The binder covers a helical stretch and neighboring loops on a coenzyme Q-binding protein COQ10 START domain-containing protein from Alphaproteobacteria. This surface mixes hydrophobic side chains with lysine, arginine and asparagine. The binder is a nanobody (VHH), numbered sequentially along its chain rather than by an antibody scheme. All structures and effects described here are a model's predictions, plausible but untested.

Target: MIDINYKKNLNYSPINIYEIVSDIDFYSQFIPGCTSSEIISRKGNEVEAILGLKYLVMSGDFKSRVTLDSKKLTIISEGIEGPFNSILTKWSFDEADNGVLVNVNISLDLKNKIFEKILKRNIKKIISQVVTSFEERADILY

Starting nanobody: QVQLQESGGGLVQAGGSLRLSCAASGSISSLDVPGWYRQAPGKQREFVAISYEDDTSAAGSVKGRFTISRDNAKNTVYLQMNSLEPEDTAVYYCNVQQDDVEYWGQGTQVTVSA

Computed backbone of the complex, before any changes:
């Protein structure tokens, strides 16, 4: 079981970073370790998405139900199918003095416990790299 | 900085056994997350077995037939392959991680004849 909280200040408005993180179809173009990304259905503010994810020698397809709240600027991703017993990711984007405070909360239970231990050792670095990739995407778009 | 060299591959009849070795050299302090992977012609590289601390895990297709082990004093990781089948034919690669960097060997060919 992995439970982690990550926070970082970025010099962009909350809505700008929310929009980048919500644009799941484009993840495979700029997120390290995302080998494929696709929204497979959409109903209102909920989408189902499949991400192909690779970290070191671990890989798999992760199907999730994602709730996009453009008023609260929150993104909640709940795992449906993949190499996990459960996965829940919560993003929030709060106003800060010179931009946005990005909050990420991840609860993760993988089926393979050795891979879970390896991931737990590296998860803070992985999240930091992902958030940096969103920041770099913002540098291009804005 | 870390170099990996696999050995022990070769031609073996179905039902036979092989033991692969992977010796790590260079600027290595310890084996971290040693593992074995294989790639058959025209297929993607796939996970075979991994060792982490006192635990091991093997892919479902080889579970019970293949056993990973290591000798930390020699910086060497092993793959004992029993009850080999033609479907096990592949180039076998070892992998280790040190300081968040992956290192791969050049591979050793295993061919299993009917």
């Amino acid at each position: 079981m992995i439970d982690i909280n990550y926070k970082k200040n970025l010099n962009y408005s909350p809505i700008n970073i929310y929009e980048i993180v919500s644009d799941i179809d484009f993840y495979s173009q700029f997120i390290p370790g995302c080998t494929s990304s696709e929204i497979i259905s959409r109903k209102g503010n909920e989408v189902e998405a499949i991400l192909g994810l690779k970290y070191l020698v671990m890989s798999g397809d992760f199907k999730s139900r994602v709730t996009l709240d453009s008023k609260k600027l929150t993104i909640i991703s709940e795992g449906i199918e993949g190499p996990f017993n459960s996965i829940l990711t919560k993003w929030s984007f709060d106003e800060a003095d010179n931009g946005v405070l990005v909050n990420v909360n991840i609860s993760l239970d993988l089926k393979n416990k050795i891979f879970e231990k390896i991931l737990k050792r590296n998860i803070k670095k992985i999240i930091s790299q992902v958030v940096t990739s969103f920041e770099e995407r913002a540098d291009i778009l804005y | 900085q870390v170099q990996l060299q696999e050995s022990g591959g070769g031609l073996v009849q179905a039902g036979g056994s092989l033991r692969l070795s992977c010796a790590a050299s260079g600027s290595i302090s310890s084996l971290d997350v040693p593992g074995w992977y294989r790639q058959a012609p025209g297929k993607q590289r796939e996970f075979v077995a991994i060792s982490y601390e006192d635990d091991t895990s093997a892919a479902g297709s080889v579970k019970g037939r293949f056993t990973i082990s290591r000798d930390n004093a020699k910086n060497t990781v092993y793959l004992q392959m029993n009850s080999l089948e033609p479907e096990d034919t592949a180039v076998y690669y070892c992998n280790v991680q040190q300081d968040d960097v992956e290192y791969w060997g050049q591979g050793t060919q295993v061919t299993v004849s009917a």

Each mutant is compared with the parent sequence, meaning the best design so far.

## Mutant 1: S30R and Y52F

Following S30R and Y52F, the complex shows essentially unchanged predicted binding. Binder position 30, in CDR1, makes no lasting contact either way. In CDR2, Phe52 keeps the tyrosine's packing against target Lys117 and Ile118 and trades Ile114 for Arg121, suggesting that the hydroxyl matters little here. Neither mutation is kept.

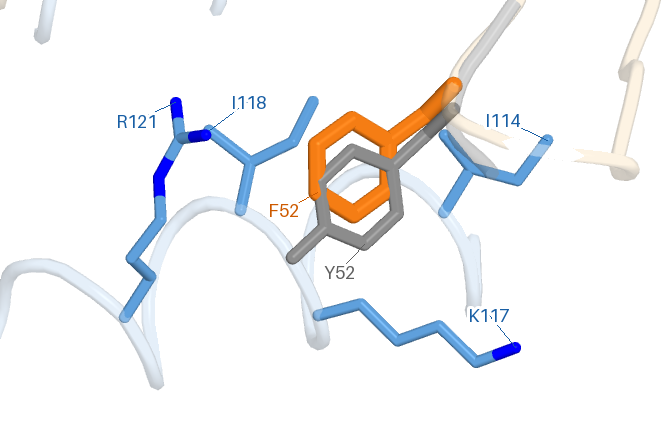
Y52F beside target Ile114, Lys117, Ile118 and Arg121, with the old side chain gray, the new one orange and target residues blue. Each close-up shows one of several predicted models, with close polar atoms joined by dashes; only those that persist from model to model count as bonds in the text.

## Mutant 2: V33I and P34V

Against the parent sequence, V33I with P34V likely wins on binding. Both lie in CDR1. The larger Ile33 rests on target Ile118 as valine did, position 34 stays off the target, and binder Glu53 gains a salt bridge to target Lys117. Replacing proline may let the loop settle differently, but the two effects cannot be separated. Both mutations carry forward.

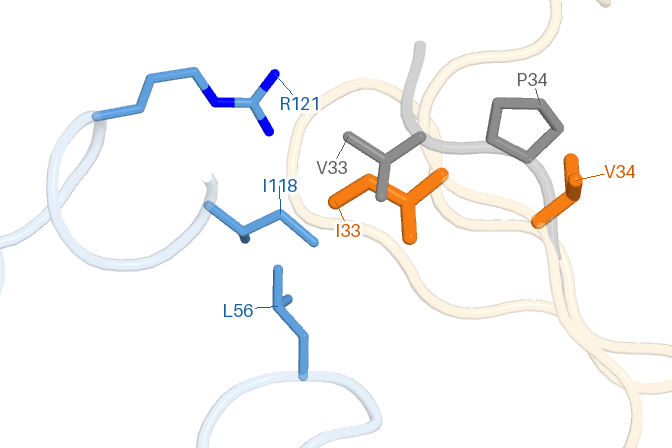
V33I and P34V near target Leu56, Ile118 and Arg121.

## Mutant 3: D32S and Y52N

Applied to this binder, D32S and Y52N are predicted to be highly detrimental to binding. In the parent sequence, binder Asp32 forms a salt bridge with target Arg121, while Tyr52 hydrogen-bonds to that arginine and lies against it, Lys117 and Ile118. The mutant cannot be placed reliably, perhaps because it gives up both holds on Arg121 at once. It is dropped.

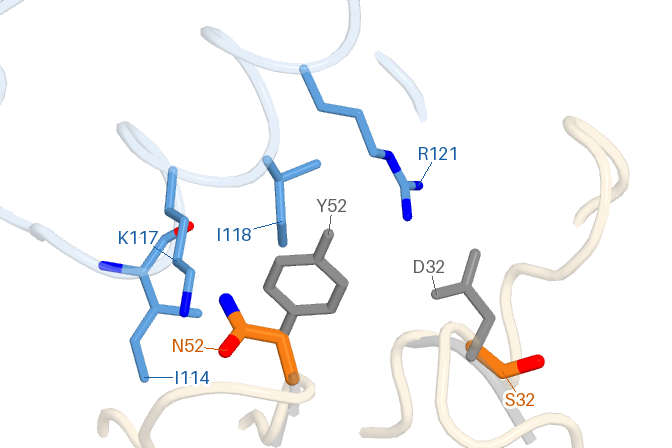
Y52N and D32S overlaid on the parent pose, with target Ile114, Lys117, Ile118 and Arg121.

## Mutant 4: I33V and I50Q

Taken together, I33V and I50Q appear to strongly disfavor binding in the model, which finds no dependable pose. Binder Ile33 had touched target Ile118, and Ile50, in CDR2, had nestled against target Val57, Ile114 and Phe115. The starting nanobody docks with Val33, so the likelier cause is a polar glutamine in that hydrophobic cluster. The parent sequence stays.

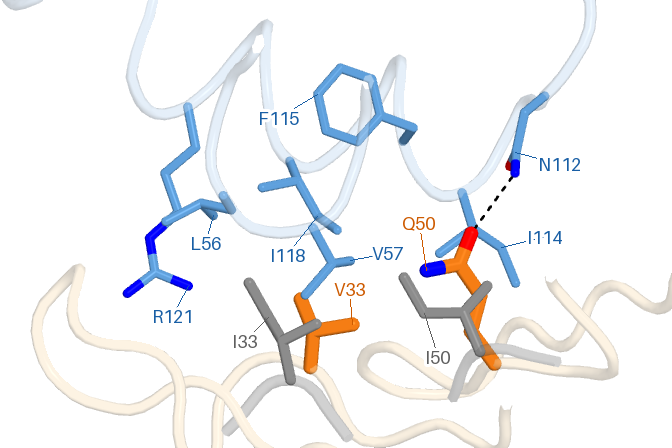
I50Q and I33V with target residues including Val57, Ile114, Phe115 and Ile118.

## Mutant 5: Y52D and D100S

Following Y52D and D100S, the complex shows improved predicted binding. Binder Asp52 gives up the ring's contacts, touches target Ile114 and takes over the salt bridge to Lys117 from binder Glu53 and Asp55. In CDR3, Ser100 exchanges a salt bridge with target Lys125 for a hydrogen bond to Asn122.

Binder Asp55 loses its packing on target Ile114, but Ile33 now reaches Ile114 and Lys117, and Gln97 reaches Ile118. The smaller side chains may let the helix sit closer. Both mutations are kept.

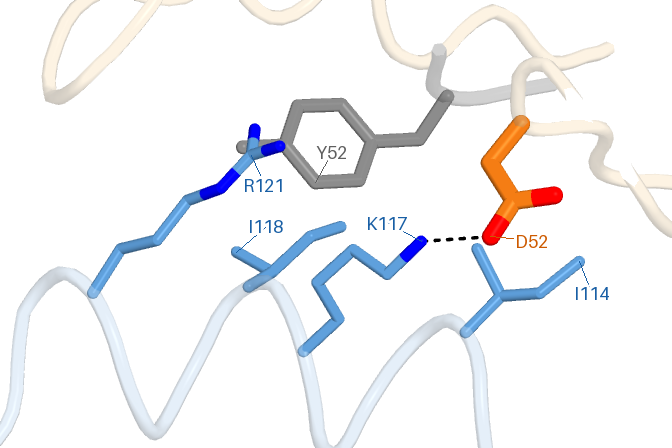
Y52D with target Ile114, Lys117, Ile118 and Arg121.

## Mutant 6: I50E and S57N

Against the parent sequence, I50E with S57N likely loses heavily on binding, and no credible pose emerges. In CDR2, binder Ile50 had covered target Ile114 and Phe115, and Ser57 had hydrogen-bonded to target Asn112. Burying a charge at position 50 is probably costly, though the longer Asn57 may contribute. Both are discarded.

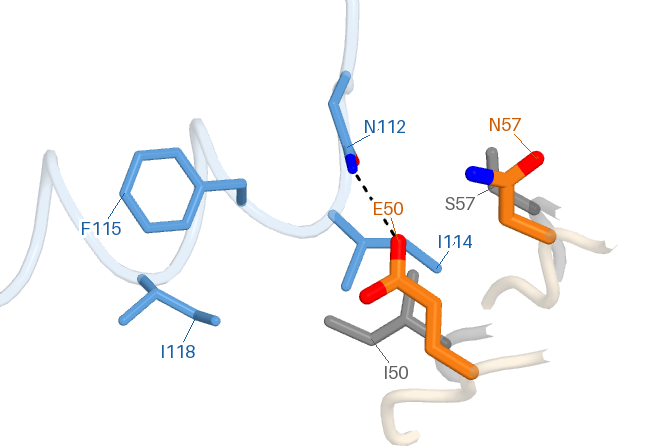
I50E and S57N near target Asn112, Ile114, Phe115 and Ile118.

## Mutant 7: I33V and S100D

Applied to this binder, the reversions I33V and S100D are predicted to be very harmful to binding. Binder Val33 keeps target Ile118 but loses Ile114 and Lys117, consistent with its shorter reach. Asp100 only grazes target Asn122, where serine made a hydrogen bond. Binder Asp55 regains its contacts with target Ile114 and Lys117, apparently without compensating. The parent sequence stands.

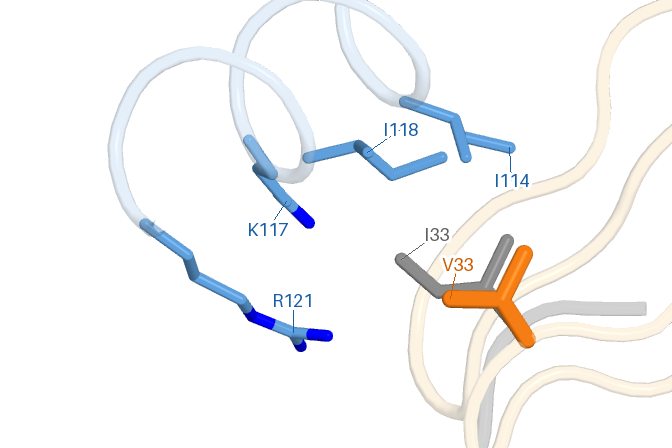
I33V with target Ile114, Lys117, Ile118 and Arg121.

## Mutant 8: D99Y and E102F

As a pair, D99Y and E102F appear to be binding-neutral in the model. In CDR3, Tyr99 brushes target Arg121, where aspartate made no stable contact. Phe102 keeps the glutamate's contact with target Leu56 and adds packing on Val57 and Ile118. However, the hydrogen bond to the Val57 backbone goes, as does binder Asn95's contact with that valine. Gains and losses may cancel, and neither mutation is kept.

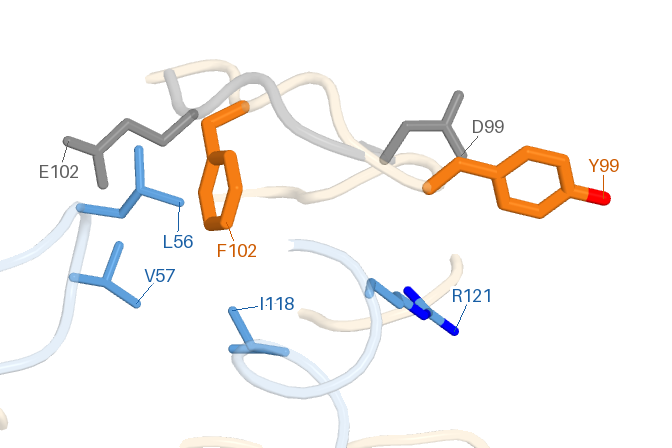
E102F and D99Y with target Leu56, Val57, Ile118 and Arg121.

## Mutant 9: D52N and S100D

Following D52N and S100D, the complex shows severely impaired predicted binding. Binder Asn52 still touches target Ile114 but, being neutral, cannot form the salt bridge to Lys117. Asp100 merely skims target Arg121 and Asn122, without serine's hydrogen bond. Binder Ile33 also loses target Ile114 and Lys117, and Gln97 loses Ile118. Mutant 7 shares S100D, so the cost cannot be pinned on the lost charge alone. This mutant is set aside.

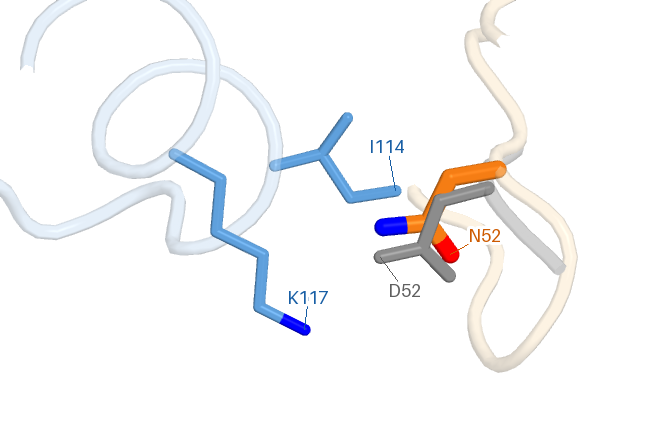
D52N beside target Ile114 and Lys117.

## Mutant 10: D55Y and N95D

Against the parent sequence, D55Y with N95D likely loses by a wide margin on binding, leaving the pose uncertain. Binder Asp55, in CDR2, had only lightly touched target Ile114, while Asn95, in CDR3, had rested on target Val57. A charge beside that valine or a bulky ring at position 55 could be responsible. Neither carries forward.

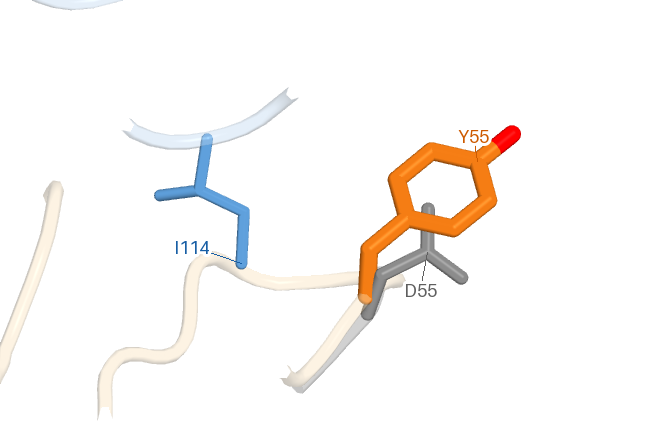
D55Y overlaid on the parent pose beside target Ile114.

## Mutant 11: I50Y and S51Y

Applied to this binder, I50Y and S51Y are predicted to be deeply unfavorable for binding, with no reliable placement. Binder Ile50 had fitted against target Ile114 and Phe115, and Ser51 had hardly reached Ile114. Adjacent tyrosines may crowd this spot or distort CDR2. The parent sequence is retained.

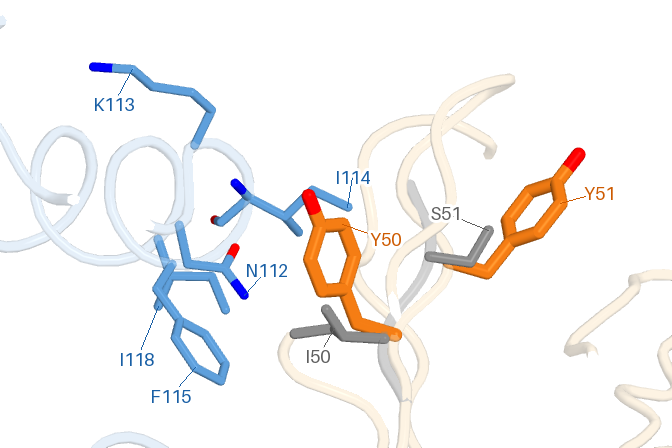
I50Y and S51Y overlaid on the parent pose, with target residues including Asn112, Ile114 and Phe115.

## Mutant 12: A58Y and Q97L

Taken together, A58Y and Q97L appear to favor binding in the model. Binder position 58, in CDR2, stays clear of the target. In CDR3, Leu97 keeps the glutamine's contact with target Ile118 and adds Leu56, plausibly a better match for these hydrophobic neighbors, though it is not tested alone.

Framework Tyr37 of the binder gains a hydrogen bond to the target's Val57 backbone, and binder Asp55 settles onto target Ile114. Binder Ile33 and Asn95 lose target Lys117 and Val57, respectively. Both mutations are kept.

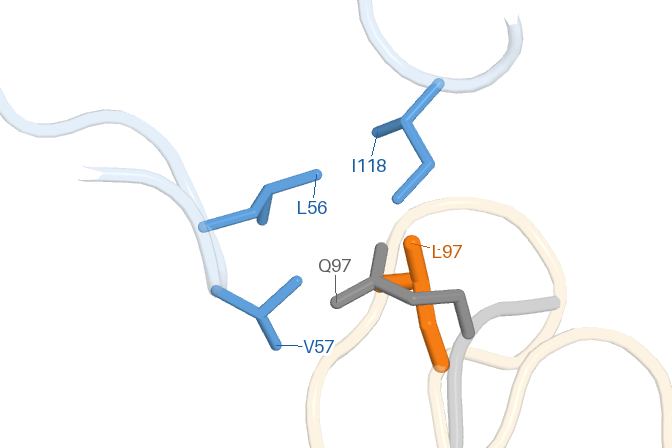
Q97L with target Leu56, Val57 and Ile118.

## Mutant 13: D55L and E102P

Following D55L and E102P, the complex shows stronger predicted binding. Binder Leu55 lies on target Ile114 and Pro102 on target Leu56, as their predecessors did, while binder Leu97 loses Leu56. The contacts alone do not explain the gain. Replacing acids with nonpolar residues may make these hydrophobic spots easier to bury. Both mutations carry forward.

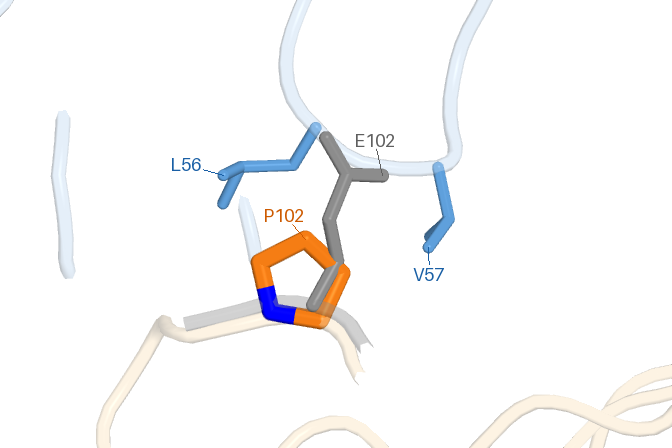
E102P beside target Leu56 and Val57.

## Mutant 14: D52E and S100Y

Against the parent sequence, D52E with S100Y likely loses badly on binding, and the nanobody adopts a different pose. Binder Glu52 leaves target Ile114 and Lys117 for a salt bridge with Arg121 and a hydrogen bond to Asn122. Tyr100 still hydrogen-bonds to target Asn122, packs against it, Lys125 and Ile126, and makes a backbone hydrogen bond to target Tyr55. The larger side chains may not fit the earlier arrangement. Both are dropped.

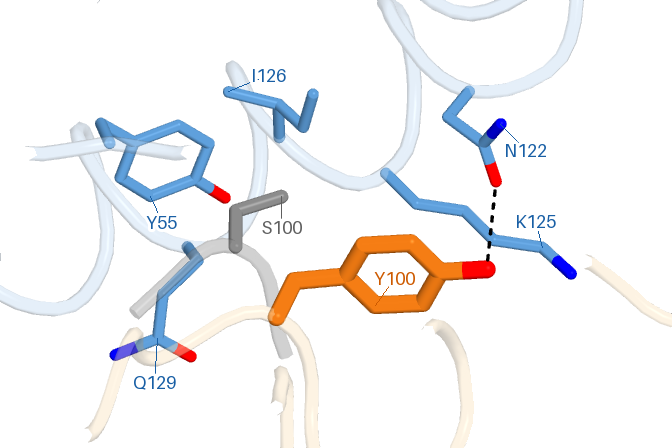
S100Y with the parent binder overlaid on the new pose, near target Tyr55, Asn122, Lys125 and Ile126.

## Mutant 15: D52A and P102R

Applied to this binder, D52A and P102R are predicted to be highly detrimental to binding, and the model settles on no clear pose. Binder Ala52 cannot supply the aspartate's salt bridge to target Lys117, and Arg102 puts a long, charged side chain where proline met target Leu56. Either could account for the loss, and neither is kept.

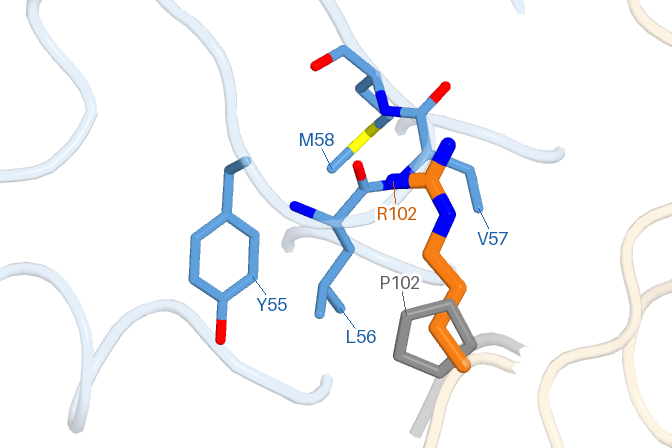
P102R overlaid on the parent pose, with target Tyr55, Leu56, Val57 and Met58.

## What the target wants

The best design is mutant 13, which carries V33I, P34V, Y52D, D55L, A58Y, Q97L, D100S and E102P. It is predicted to bind far better than the starting nanobody, with a confidently modelled interface.

Final nanobody: QVQLQESGGGLVQAGGSLRLSCAASGSISSLDIVGWYRQAPGKQREFVAISDEDLTSYAGSVKGRFTISRDNAKNTVYLQMNSLEPEDTAVYYCNVLQDSVPYWGQGTQVTVSA

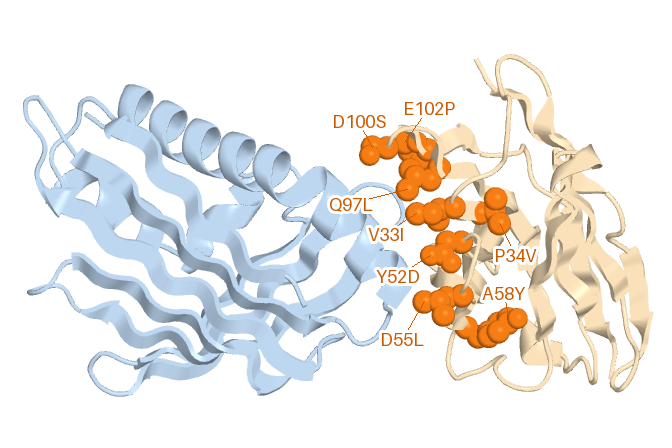
The final complex, with the target pale blue, the binder pale orange and side chains that differ from the start as orange spheres.

The predictions favor a hydrophobic center. Binder Ile33, Phe47, Ile50, Leu55 and Leu97 cover target Ile114, Phe115 and Ile118, while binder Tyr37, Pro102 and Trp104 cover the target's Leu56–Val57 loop, with Tyr37 also hydrogen-bonding to its backbone. Around this center they favor short polar side chains: binder Asp32 and Asp52 for target Arg121 and Lys117, and binder Ser57 and Ser100 for target Asn112 and Asn122.

They argue against polar, charged or bulky replacements for binder Ile50, shortening Ile33, replacing Asp52 once it pairs with target Lys117, and aspartate or tyrosine at position 100. Because every mutant changes two residues, these preferences for individual positions remain inferences.